Client: What surface of the target does the binder cover?

Consultant: A helix and the strands and loops beside it, mixing charged side chains with nonpolar patches. The target is an Alba-like domain-containing DNA/RNA-binding protein from candidate division MSBL1. Every structure and effect we discuss is computed, with no experimental confirmation.

Client: The target sequence is: MEEIRIGEKSKGEYISAVLWAFRNSHDSVVVAGLGTRISKSFDIVGEVVETLDNVEKKNSETFEKEGVPGIRITLSKREVEK

The starting antibody Fv, numbered sequentially along each chain, is: VH: QVQLVQSGAEVKKPGSSVKVSCKASGGSIRYNAVSWVRQAPGQGLEWMGWIIPVLRMTNYAQKFQGRVIITADESSNTAYMELNSLKSEDTAVYYCAKQDDDDDDDDDDSDTEGLDIWGQGTMVTVSS VL: DIVLTQTPLSLPVSLGDQASISCRSSQSVVDDDGVTFLHWYLQKPGQSPKLLIYKVSNRFSGVPDRFSGSGSGTDFTLKISRVEAEDLGVYFCSQPDRPIRLTFGAGTKLELK

In silico complex, binder last:
């Protein structure tokens, strides 16, 4: 499972990385944002889901790294029906 | 464009509680921490705690643990700070502050990742 | 918690002087991406604090270019090239992300001699 940790790069750069991962045969991508980057993580996920109609948000889970709260948002390709 | 407007000044007796509100306009409080910072007269800034509303997660400074309760109501876009068992040394201006997060449609803008937006402050006076 | 030590605590100046304020952190404020989270706030008399400089050296919107920030490791400096009356007030350094508890320096009061 590919994980993209959100940092100082632009929102667009992270969106492009997520899109690239799905185009390169990944079925799931985790977007992870720590502390002040939680909002940016949700924004990126929202744009990806609007851009790719075959990708959905599966879940989000809180985590903590060295006492700093964060979010892990799992995106997955929709399963093909029949 | 996000603005934080706090409730008005309060005068309280020792042993009572105060609850200060912080209403946001021009952007949601949902996704970023709303911090509470106080300043006693003539003193520096003292961080009290934060809430990240989407996570329903709070963190409190050790000094205030057990006396402070920070909450948020996303439907009214308002954060609250309640301080219990007030003492005279709790006399201070109480601020809410947060990172601005409504620049999400622009391409390469850098986030400050600091407290971009501050409320106007709420004076709480604790006197017998 | 990360302790931020500011010096001096009081800085008397004449208008037009250069001013320099120091902030030292007890621990690294650099994240895993190499970003240094050291910010400066100015609180003018009777006002809320306002963000002035973020991530060591970046001026916040509307901040004049006479303000500059620098530093590396644990030692940071705010400089004002020519002090104007509107610059008077208390300057605070702050770290927002590590540890998860925000801390502020004690403040440096920039005041007229």

We compare each variant with the parent, the best design so far. Heavy Asp105, in CDR-H3, lies near the target's like-charged Glu47. Might the D105Y variant be expected to bind more poorly?

Consultant: No; binding should be similar. The tyrosine packs against target Ile15, but light Arg98 loses its salt bridge to target Glu66. Gain and loss may cancel, and the parent stays.

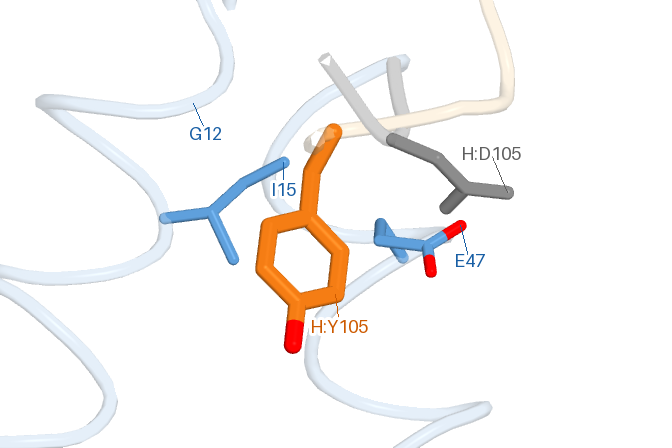
Heavy D105Y near target Gly12, Ile15 and Glu47, with the old side chain gray, the new one orange and target residues blue. Throughout, dashed lines are the polar contacts of just the one model drawn; the description keeps to bonds found in a majority of the models.

Client: Light Arg98, in CDR-L3, pairs with target Glu66. What happens to binding with R98P?

Consultant: It likely goes down. No reliable pose emerges, so the cause is uncertain, though proline removes a charge this parent uses and constrains the backbone.

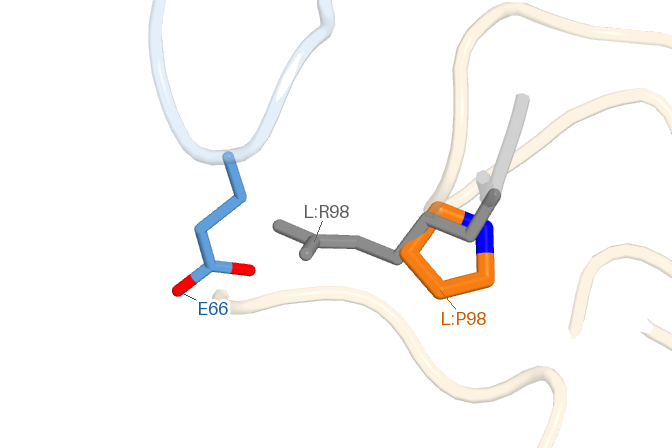
Light R98P beside target Glu66, overlaid on the parent's pose.

Client: Heavy Tyr31, in CDR-H1, rests on Ser39 and Phe42 of the target helix. Is the Y31V variant worse at binding than the parent?

Consultant: Yes, it is predicted to be worse. Its placement is uncertain, but valine may be too short to cover what the ring does.

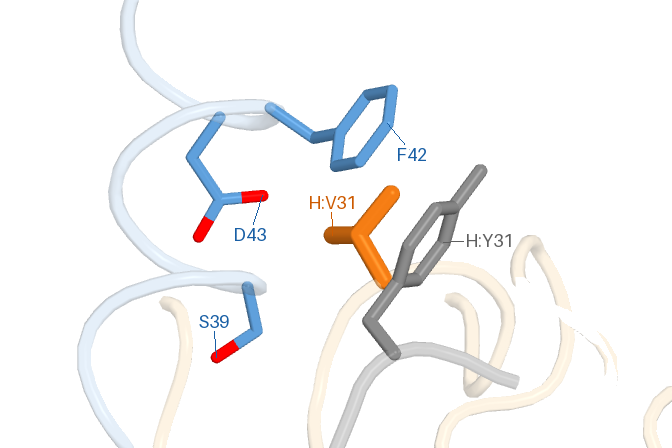
Heavy Y31V with target Ser39, Phe42 and Asp43.

Client: Heavy Leu115, in CDR-H3, makes no consistent target contact. Might L115V be expected to weaken binding?

Consultant: No; it should bind better, and it becomes the parent. Valine makes no consistent contact either. Light Ile100 trades target Gly67 for Gly35, and heavy Glu113 stops packing on target Thr36. The effect seems indirect, perhaps through loop shape.

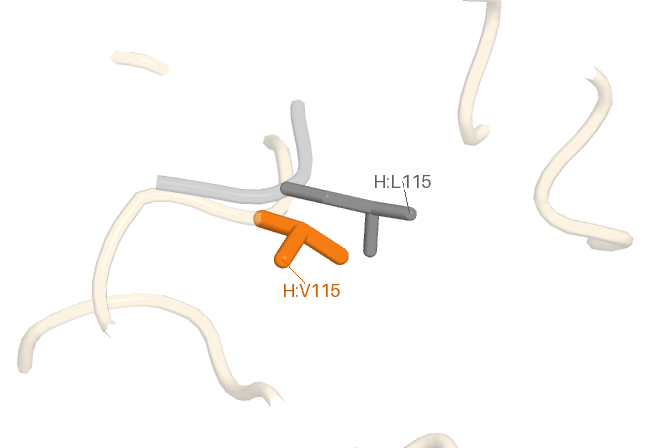
Heavy L115V, with no target residue close enough to draw.

Client: Back to heavy Tyr31, over target Ser39 and Phe42. What happens to binding with Y31N?

Consultant: It likely goes down. The complex has no dependable pose, but a small polar amide is plausibly a poor partner for phenylalanine.

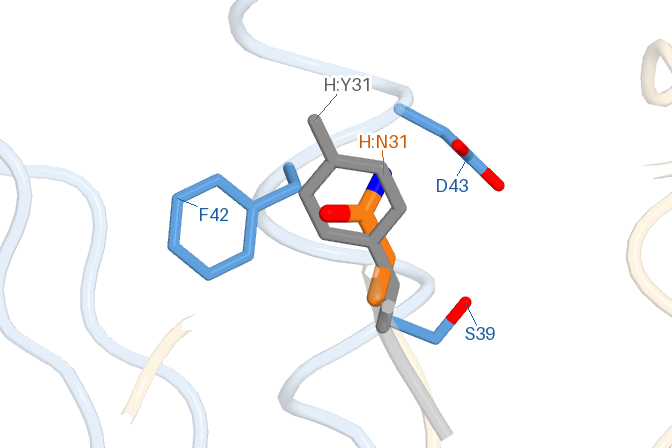
Heavy Y31N with target Ser39, Phe42 and Asp43.

Client: Light Asp97, in CDR-L3, only grazes target Gly35, Thr36 and Val68. Is the D97K variant worse than the parent?

Consultant: No, they're comparable in predicted binding, so aspartate stays. Lysine just brushes target Val68. With so little contact, the charge here probably matters little.

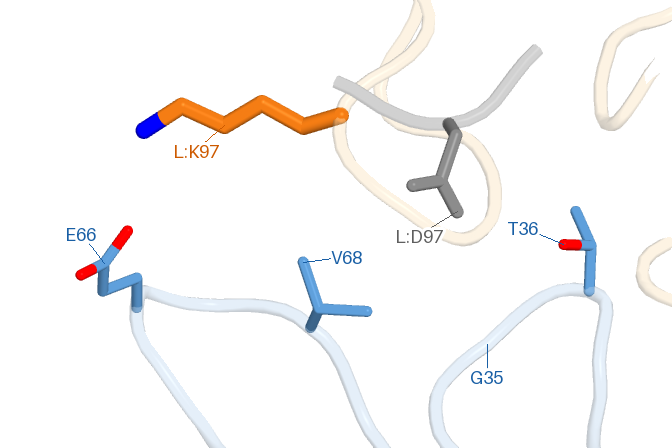
Light D97K near target Gly35, Thr36, Glu66 and Val68.

Client: Heavy Asn32, in CDR-H1, hydrogen-bonds to target Ser39. Might the N32S variant be expected to bind more poorly?

Consultant: No; it should bind better, and it is the new parent. Serine hardly reaches target Ser39, but in this design heavy Tyr31 and Asp101 both hydrogen-bond to that residue. A smaller side chain may give these neighbours room.

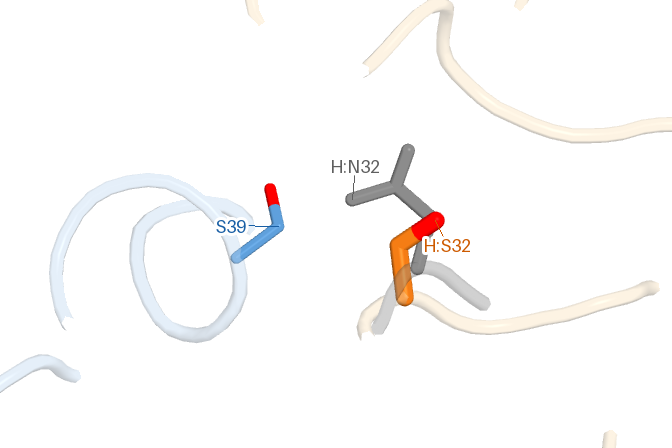
Heavy N32S beside target Ser39.

Client: Heavy Tyr31 now has a backbone-to-backbone hydrogen bond with target Ser39, besides packing on it and Phe42. What happens with Y31N in this parent?

Consultant: Binding likely goes down. Asparagine still touches target Phe42 but loses both the bond and the packing at Ser39. The ring may help hold the backbone in place.

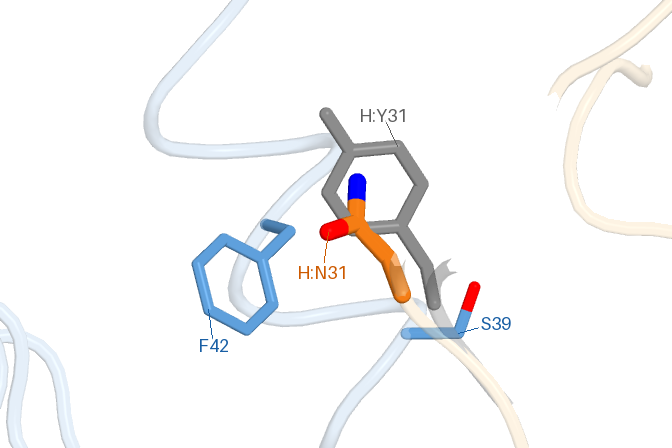
Heavy Y31N with target Ser39 and Phe42.

Client: Is heavy Y31M, a flexible nonpolar replacement for that same ring, worse than the parent?

Consultant: Yes, worse in the prediction. Methionine packs on target Ser39 and Phe42, yet the backbone bond is missing. Together with valine and asparagine, this suggests that the ring's shape matters beyond its nonpolar character.

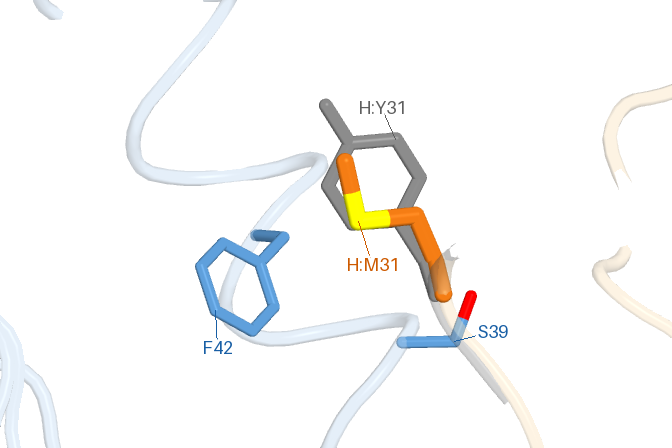
Heavy Y31M with target Ser39 and Phe42.

Client: Heavy Ser32 makes only glancing contact with target Ser39. Might S32H be expected to bind more poorly?

Consultant: Yes, poorer binding is expected. Histidine packs on target Ser39 and hydrogen-bonds to it, while heavy Asp101 loses its own bond there. The larger residue apparently displaces a more useful partner.

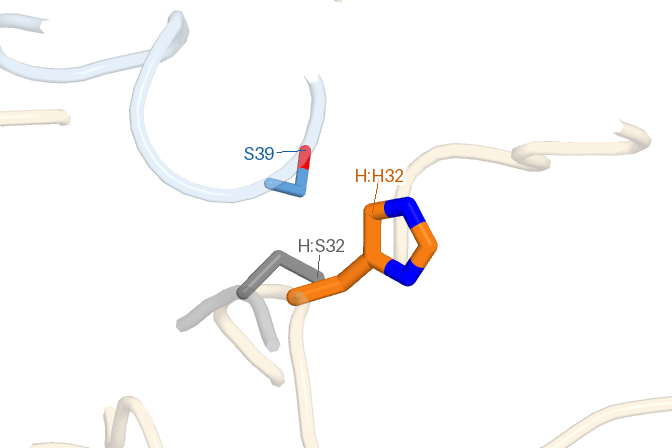
Heavy S32H beside target Ser39.

Client: Heavy Asp101, in CDR-H3, packs against target Ser39 and hydrogen-bonds to it. What happens to binding with D101F?

Consultant: It likely drops sharply. No trustworthy pose is found, but phenylalanine's side chain cannot make that bond and may crowd the site.

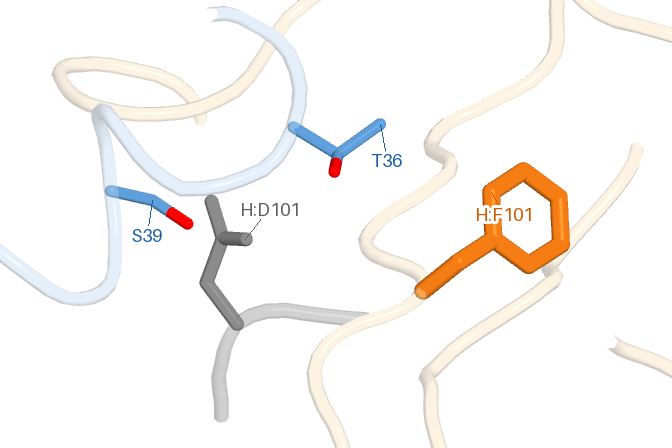
Heavy D101F near target Thr36 and Ser39, overlaid on the parent's pose.

Client: Heavy Met57, in CDR-H2, touches target Pro69, and light Ile100, in CDR-L3, touches target Gly35 and Pro69. Is the heavy M57R/light I100L variant worse than the parent?

Consultant: No, it's predicted to be better, and both substitutions carry forward. Arginine packs against target Glu64 and forms a salt bridge with it, while leucine keeps isoleucine's partners. The charge pair is a plausible reason, but neither substitution appears alone, so credit cannot be assigned.

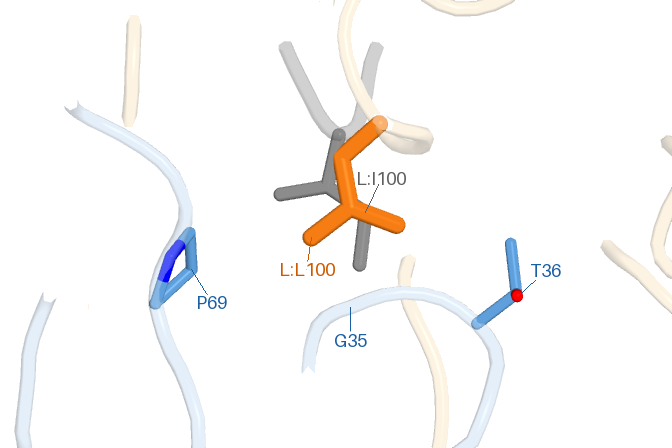
Light I100L with target Gly35, Thr36 and Pro69.

Client: Heavy Gln99, in CDR-H3, packs on target Thr36 and hydrogen-bonds to its backbone. Might Q99E be expected to bind more poorly?

Consultant: Yes, far poorer binding is expected. Glutamate only skims target Thr36 and Ser39. It is similar in size but lacks the amide's hydrogen-bond donor, which the target backbone probably needs, and it adds charge to an already acidic loop.

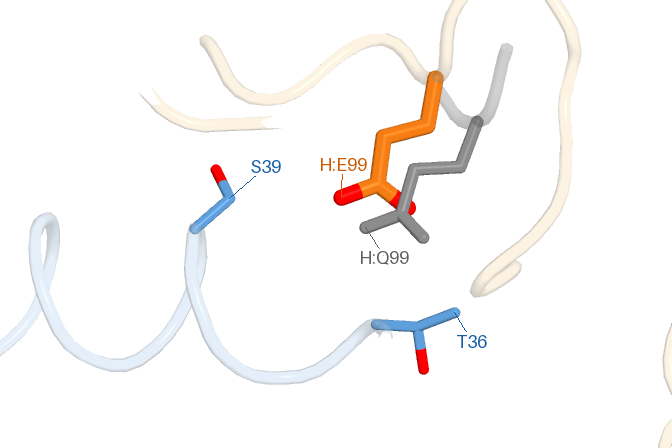
Heavy Q99E with target Thr36 and Ser39.

Client: What happens with D101N, given heavy Asp101's hydrogen bond and packing at target Ser39?

Consultant: Binding likely goes down. Asparagine keeps the packing without the bond, and heavy Leu55 loses contact with target Ile38. Since even this close match falls short, the carboxylate, a stronger acceptor, seems to matter.

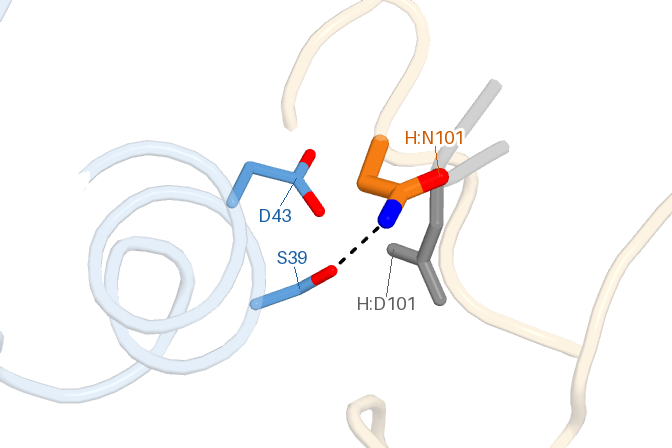
Heavy D101N with target Ser39 and Asp43.

Client: In the current parent, light Arg98 has no stable target contact. Is R98P worse than this parent?

Consultant: No, they're predicted to be comparable, and arginine stays. Proline packs on target Val68. Unlike in the starting design, there is no salt bridge to lose, which may explain the different outcome.

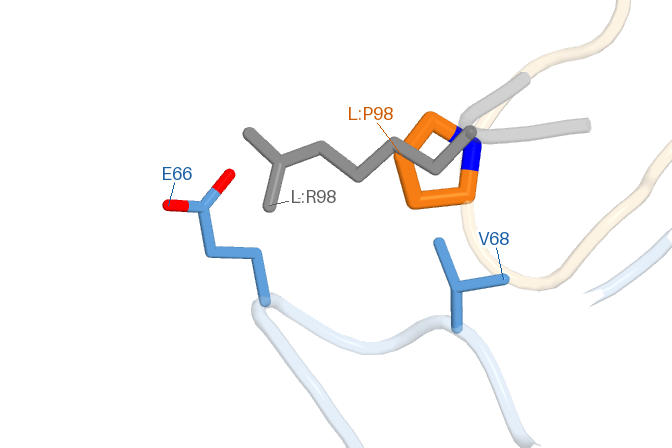
Light R98P with target Glu66 and Val68, the parent overlaid on the variant's pose.

Client: Which design is best overall?

Consultant: The one with heavy N32S/M57R/L115V and light I100L. It is predicted to bind far better than the start, with moderate confidence in the modelled interface.

Its sequence is: VH: QVQLVQSGAEVKKPGSSVKVSCKASGGSIRYSAVSWVRQAPGQGLEWMGWIIPVLRRTNYAQKFQGRVIITADESSNTAYMELNSLKSEDTAVYYCAKQDDDDDDDDDDSDTEGVDIWGQGTMVTVSS VL: DIVLTQTPLSLPVSLGDQASISCRSSQSVVDDDGVTFLHWYLQKPGQSPKLLIYKVSNRFSGVPDRFSGSGSGTDFTLKISRVEAEDLGVYFCSQPDRPLRLTFGAGTKLELK

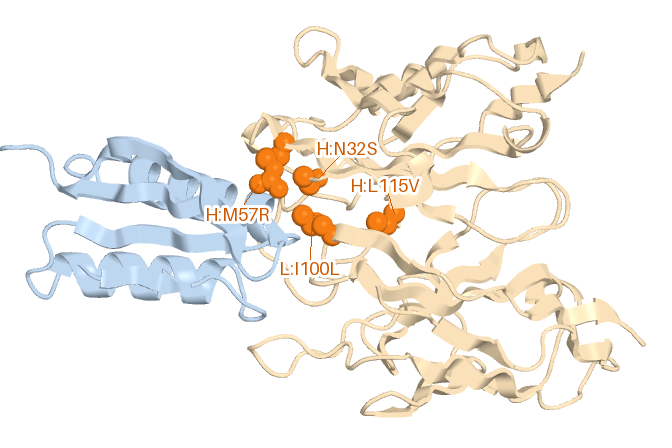
The final complex, with the target pale blue, the binder pale orange and side chains that differ from the start as orange spheres.

Client: So what does this target want from a binder?

Consultant: The predictions favor a precise fit around target Thr36, Ser39 and Phe42. That means tyrosine at heavy 31, a small serine at heavy 32, aspartate at heavy 101 bonding to Ser39, and glutamine at heavy 99 bonding to the Thr36 backbone.

Around this, heavy Trp50, Val54 and Leu55 and light Leu100 cover nonpolar surface, including target Ile38, Phe42, Pro69 and Ile71. Heavy Glu113 and light Asp31, Asp32 and Asp33 meet target Arg5, Arg37 and Lys65, and heavy Arg57 meets target Glu64. These contacts are modelled, but none is varied alone. Away from the interface, valine is favored over leucine at heavy 115.

The predictions argue against losing the ring at heavy 31, adding bulk at heavy 32, replacing the carboxylate at heavy 101 or making heavy 99 acidic. Heavy 105 and light 97 look more tolerant, as does light 98 once its salt bridge is gone.